# Shaping a minibinder for a DUF4157 protein

How can a small helical protein cover nonpolar side chains when charged ones sit right beside them? That is the problem posed by this mostly helical site on a DUF4157 domain-containing protein from Vibrionaceae. Isoleucine, proline and valine share the surface with acidic and basic groups, which are costly to remove from water unless they find a partner.

The target sequence, possibly one domain of the full protein: MPIKQFDKWIDSIVSKYEIEAQCCSKFSDVFLGYYSPEYLAKCKFVVTDVIPKPDIPELRHIGLGDFLDMDCGAITYKHMYFMKPQHQENLEIHIHELMHTIQWEQLGGEGFLKRYVQEINEHGYDNAPLENMAYDLGRSFKSGGAAVDVANLVREKI

The starting binder, 64 residues long: MSNLNAKDLEYLQAQMKIKSDDELFEEMSEFFTEKQFERQRDKFSDNPELKGFFERMIEKLRAQ

The two are predicted to dock like this:
Amino acid sequence: MPIKQFDKWIDSIVSKYEIEAQCCSKFSDVFLGYYSPEYLAKCKFVVTDVIPKPDIPELRHIGLGDFLDMDCGAITYKHMYFMKPQHQENLEIHIHELMHTIQWEQLGGEGFLKRYVQEINEHGYDNAPLENMAYDLGRSFKSGGAAVDVANLVREKI
Amino acid sequence: MSNLNAKDLEYLQAQMKIKSDDELFEEMSEFFTEKQFERQRDKFSDNPELKGFFERMIEKLRAQ
Repeated sequence: MPIKQFDKWIDSIVSKYEIEAQCCSKFSDVFLGYYSPEYLAKCKFVVTDVIPKPDIPELRHIGLGDFLDMDCGAITYKHMYFMKPQHQENLEIHIHELMHTIQWEQLGGEGFLKRYVQEINEHGYDNAPLENMAYDLGRSFKSGGAAVDVANLVREKI
Repeated sequence: MSNLNAKDLEYLQAQMKIKSDDELFEEMSEFFTEKQFERQRDKFSDNPELKGFFERMIEKLRAQ
């Protein structure tokens, strides 16, 4: 089952990078009102030139071919996100990826993956609701919008 | 709408040589509706192997 293979691969990647990953606690002040300090302490990110992606060809026939082929600036896997060095100071990207960590926590490991594939197959990659939610948050943050409790926001929308 | 690209179809055709229709249906049916299988059938109607495959997936969905 491709989703189970992907979920297992994600756990191996998170484990592999755990020691070198940076803790998101450094964002406690700038994301006050969005993410609690307690939650940020559970999240990590890795700055790397090569964003890890699974080598699982079966993901293509369920609808993830474009995901496998795209050149991403950042990707979230459960509580850990990966980003290219040119993005490491971009708070808009950090707040975006941190929302994906909450979506993953609330939907579950396989639950998030299944929902994401279903959204891509129904709406197309550019219009996936899980992704649009993170973009909307990023734009609101960048424009100086009022802080929103992201955990509550995700719980209401999913 | 889901669009399997040309590379995805190459991999699917390779999978069809080593997996049964039942195995592929089990993997794909959670993620494709009958309408989405019909769109793939019509999109690749000039490829008999792919057209036939998607027709069989549609029949499996209808039999559930």

Nothing here was measured, and all structures and effects on binding are a model's predictions. Each trial applies its edits to the running best, initially the starting design, and is judged against it.

## The binder's loops and first two helices

What does M1H + Q15H do, given that binder M1 only grazes target residues N121 to G124, and Q15, in the binder's first helix, only grazes target E58 and H61?

Predicted binding is essentially unchanged, and neither edit is kept. Binder H1 stays peripheral, while H15 rests against target P57, E58 and H61 and hydrogen bonds to H61. Added contacts need not bring an advantage.

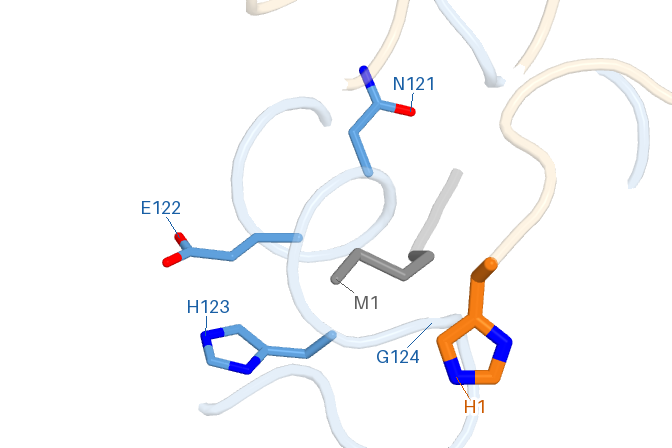
M1H near target N121, E122, H123 and G124, with the old side chain gray, the new one orange and target residues blue. The close-ups each come from a single predicted structure, whose polar contacts are dashed; the text counts only contacts that most of the models share.

The binder's loop residue F32 lies against target I62. What happens when F32S replaces its ring with a small hydroxyl-bearing side chain?

The edit is predicted to be tolerated, but is not carried forward. S32 has no lasting target contact. Elsewhere, binder N5 gains a hydrogen bond to target D69 and binder Y11 meets target H61, shifts that may offset the loss.

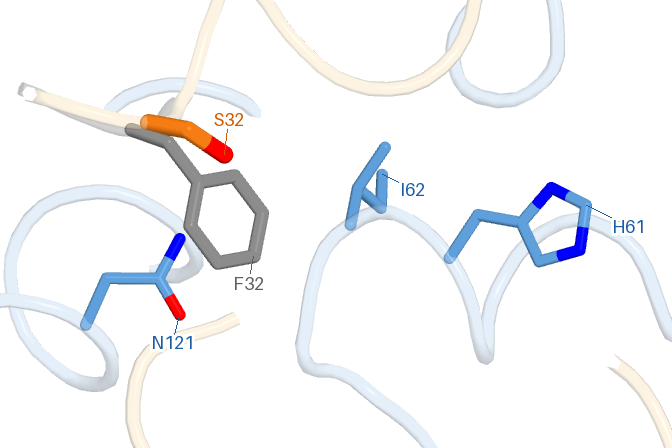
F32S with target H61, I62 and N121.

Binder D8, in the first helix, lies against target R60 and forms a salt bridge with it. E27, in the second, touches target P2 and hydrogen bonds to target H61. How does D8L + E27Y fare?

Predicted binding is greatly reduced, and the binder cannot be placed reliably. Two carboxylates with polar partners disappear together, so this trial alone cannot assign the blame.

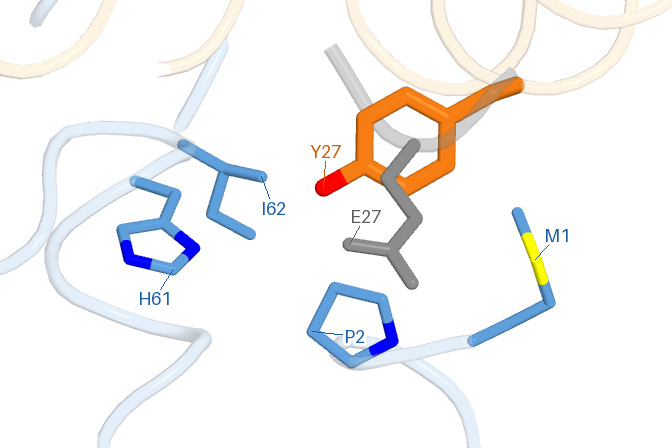
E27Y, one edit of the pair, with target M1, P2, H61 and I62.

What if D8K alone reverses the binder's charge opposite target R60?

This is predicted to be severely damaging, and no dependable binding arrangement emerges. A likely reason is the lost salt bridge, perhaps compounded by repulsion between lysine and arginine.

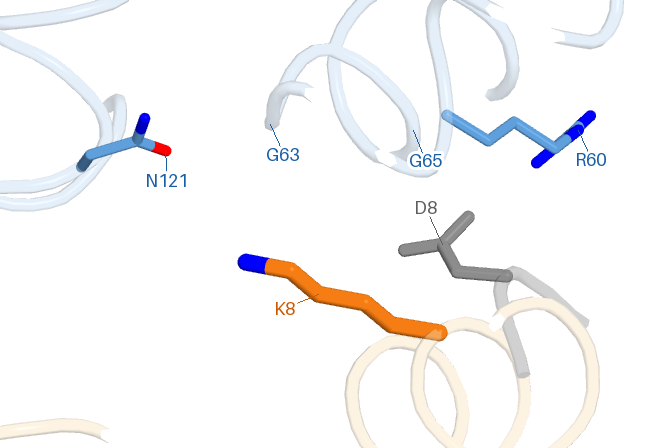
D8K with target R60, G63, G65 and N121.

Back where binder F32 meets target I62, how does the flexible, nonpolar side chain of F32M compare with the ring?

Predicted binding is reduced. M32 merely brushes target H61, and binder L12 loses its contact with that histidine, although other contacts form. Since serine was tolerated, loss of the ring is not a sufficient explanation, and the contacts leave the difference unresolved.

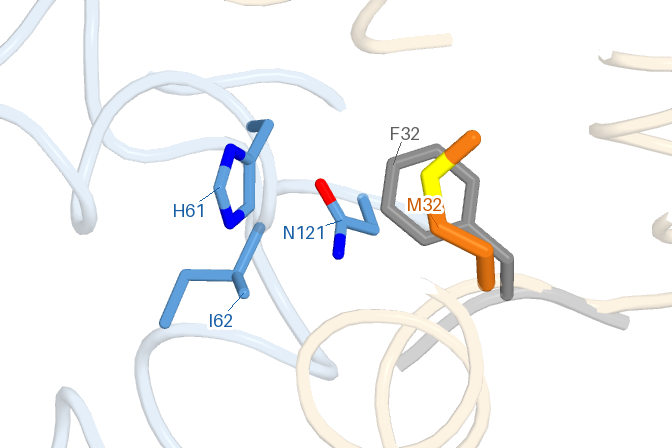
F32M with target H61, I62 and N121.

Binder Q15 sits just within reach of target E58 and H61. What does Q15H do by itself?

It leaves predicted binding about unchanged, so the starting design remains the running best. H15 again touches and hydrogen bonds to target H61. That bond may do little more than replace bonds to water.

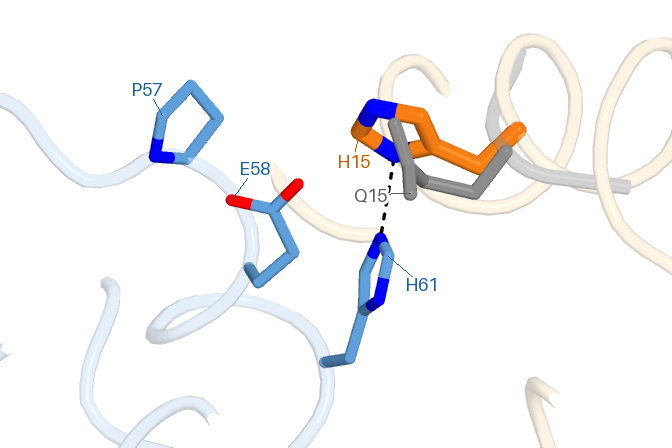
Q15H with target P57, E58 and H61.

Binder K7, in the first helix, forms a salt bridge with target D69 while lying against the similarly charged target R60. Binder E26, in the second, touches target M1. What follows from K7Y + E26F?

The pair is predicted to be damaging. The binder's placement becomes uncertain, leaving no new contacts to interpret. Tyrosine may suit the polar spot beside target D69 poorly, but the phenylalanine could also be responsible.

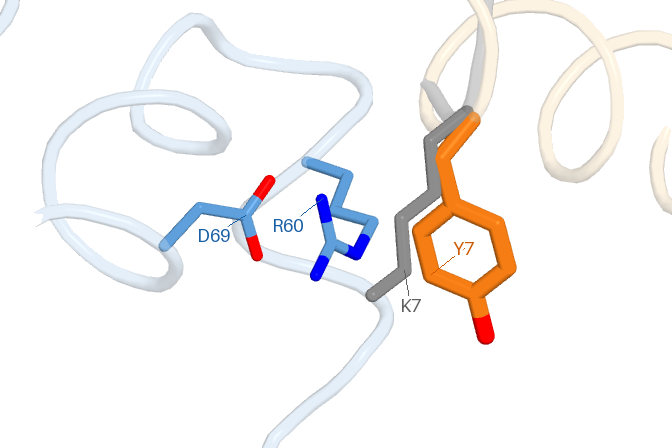
K7Y with target R60 and D69.

Binder L24, in the second helix, skims target H61, and loop residue E30 lies against target K114 in a salt bridge. What is the effect of L24Y + E30D?

Predicted binding is sharply reduced, with no trustworthy model of the complex. Aspartate keeps the charge but shortens the reach, while tyrosine needs more room than leucine. Either could be the cause.

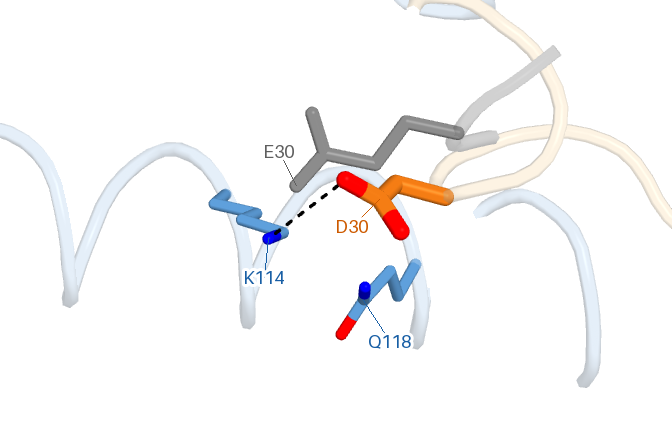
E30D with target K114 and Q118.

Binder E27 touches target P2 and hydrogen bonds to target H61. What does E27Y do when binder D8 is left in place?

Predicted binding is greatly improved, and this becomes the running best. Y27 lies against target M1, P2, E58 and H61. Binder Y11 and Q15 also settle against target H61, and binder N5 gains a hydrogen bond to target D69. The broad ring probably covers this patch better, and it removes a negative charge near target E58. The result points to D8L as the harmful part of the earlier pair.

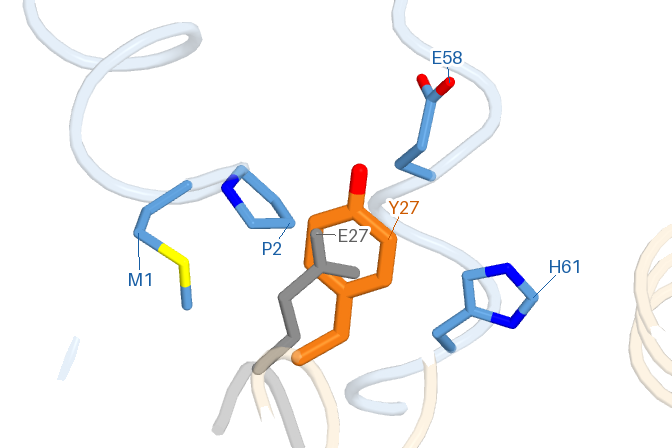
E27Y with target M1, P2, E58 and H61.

## Polar contacts along the first helix and beyond

In the new running best, binder K7 still touches target R60 and pairs with target D69. How does K7T fare?

It is predicted to be highly damaging, and the binder finds no convincing placement. Threonine may be unable to present its polar group to target D69, and its branching near the backbone may unsettle the helix.

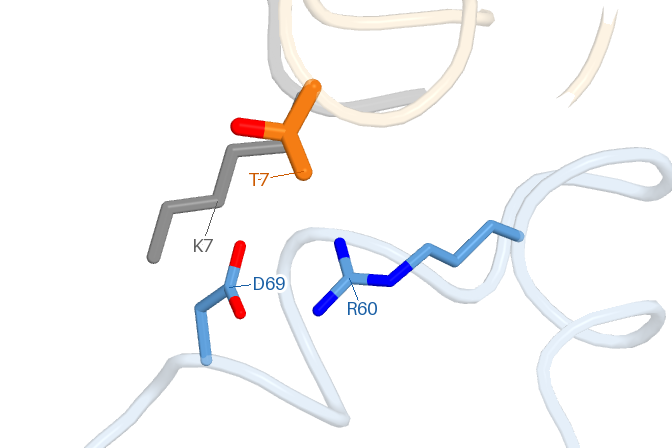
K7T with target R60 and D69.

Binder loop residue K19 forms a salt bridge with target E58, and Q36, in the third helix, hydrogen bonds to the backbone of target N121. What comes of K19L + Q36T?

The pair is predicted to be advantageous, and both edits join E27Y in the running best. Neither new residue holds a target contact. Binder F31 loses its backbone hydrogen bond to target N121, while binder F32 gains contact with target H61 and G63. Releasing polar links may let that aromatic loop sit better, but neither edit can be credited alone.

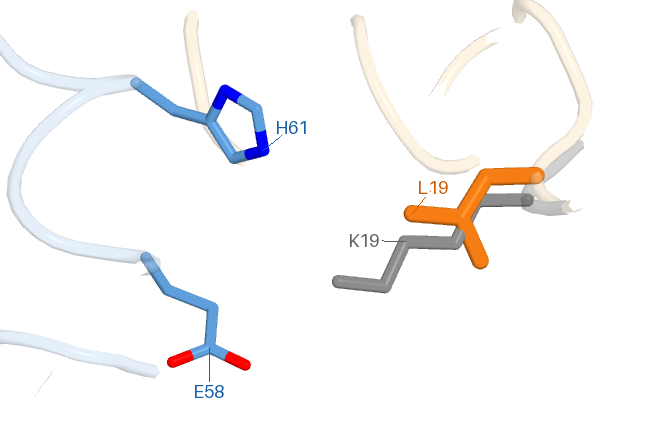
K19L with target E58 and H61.

Binder D8 pairs with target R60 but also lies near the negative target D69. One helical turn along, Y11 rests on target P57, R60 and H61. What does D8L + Y11F do?

Predicted binding is greatly reduced. The binder shifts, bringing L8 onto target H61, I62 and G63 and leaving F11 on H61 alone. Binder N5 and K7 lose their links to target D69. Loss of the aspartate is the likelier cause given earlier trials, though Y11F is not tested separately.

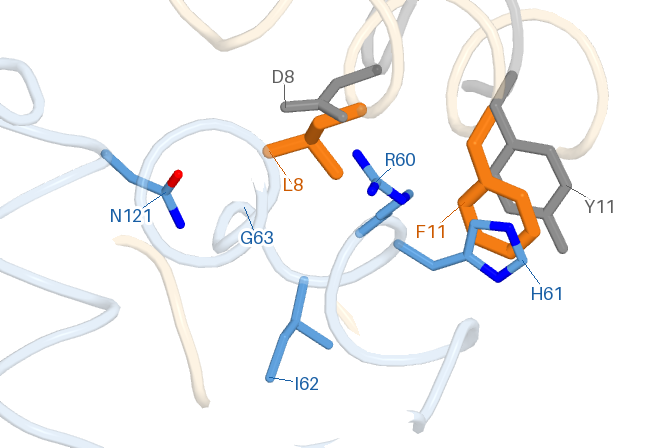
D8L + Y11F with target R60, H61, I62, G63 and N121, the old binder overlaid on the new pose.

What happens when K7N puts a neutral amide in place of the binder lysine that touches target R60 and pairs with target D69?

Predicted binding is about unchanged, and the running best keeps K7. N7 hydrogen bonds to target D69. A positive charge thus seems dispensable here, with a suitably placed hydrogen bond donor able to stand in.

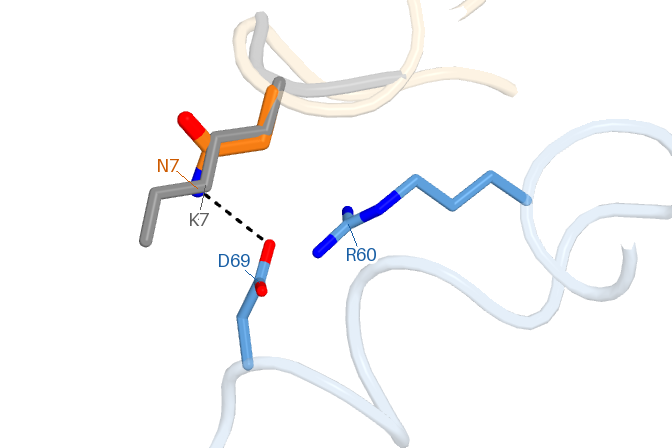
K7N with target R60 and D69.

## The contact loops and the first and third helices

Binder N5 hydrogen bonds to target D66 and D69, while F31, in another loop, nestles among target I3, I62, K114, V117 and Q118. How does N5Y + F31P fare?

The combination is predicted to be very damaging. The binder moves, Y5 only skims target D66 and N121, and binder K7 loses its salt bridge. P31 still touches target I3, I62, K114 and V117 and makes a backbone hydrogen bond to Q118. The missing amide, the smaller ring or proline's restricted backbone could each contribute.

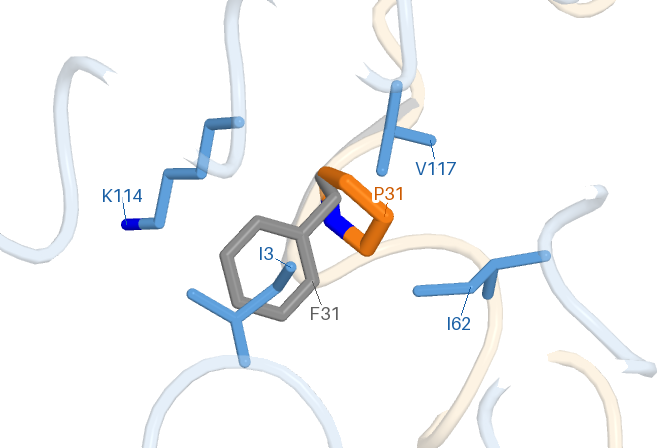
F31P with target I3, I62, K114 and V117, the old binder overlaid on the new pose.

Binder D8 is attracted to target R60 and sits close to the like charge of target D69. What does the uncharged ring of D8Y do there?

Predicted binding is strongly reduced, and the modelled complex is too uncertain to read. As with lysine and leucine, the simplest inference is that pairing with target R60 matters more than relieving repulsion from D69.

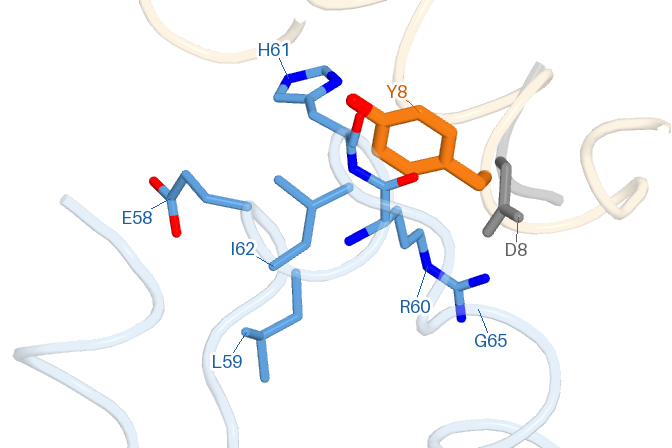
D8Y with target E58, L59, R60, H61, I62 and G65, the variant overlaid on the earlier design's pose.

Binder F44, in the third helix, has no persistent contact with the target. What is the effect of F44H?

Predicted binding is improved, and the edit is kept. H44 has no persistent target contact either, so the contacts do not explain the gain. An effect on the binder's own fold is one possibility.

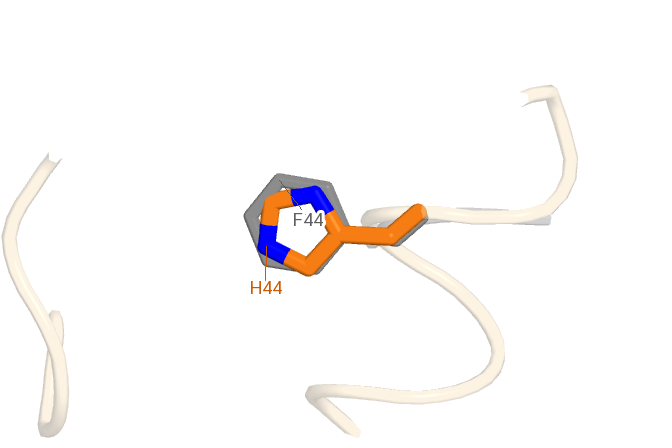
F44H, with no target residue near enough to be drawn.

## The whole interface

The overall best design carries K19L + E27Y + Q36T + F44H: MSNLNAKDLEYLQAQMKILSDDELFEYMSEFFTEKTFERQRDKHSDNPELKGFFERMIEKLRAQ

Its predicted binding is greatly improved over the start, and its interface is modelled with confidence.

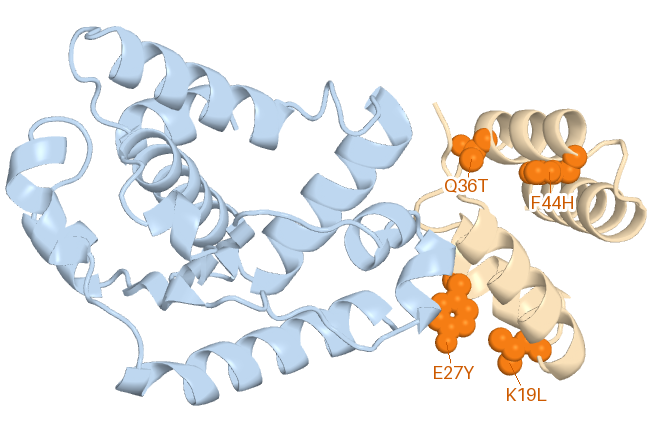
The final complex, with the target pale blue, the binder pale orange and side chains that differ from the start as orange spheres.

The predictions favor a binder that surrounds target H61 with mostly aromatic and nonpolar side chains, here Y11, L12, Q15, L24, Y27, M28 and F32. Tyrosine at binder position 27, which also reaches target P2 and E58, gives the clearest single gain. Binder F31 covers the neighboring patch of target I3, I62, K114 and V117.

Among polar contacts, the predictions most clearly favor aspartate at binder position 8, opposite target R60. They are also consistent with keeping binder N5 to hydrogen bond with target D66 and D69. Binder position 7 accepts lysine or asparagine, although it is not among the final design's contacts, and the polar links from positions 19 and 36 can be given up together.

The edits to avoid, on these predictions, are those that remove or reverse the charge of binder D8, along with K7T and F32M. K7Y + E26F, L24Y + E30D and N5Y + F31P are disfavored as pairs, with the share of each edit unknown.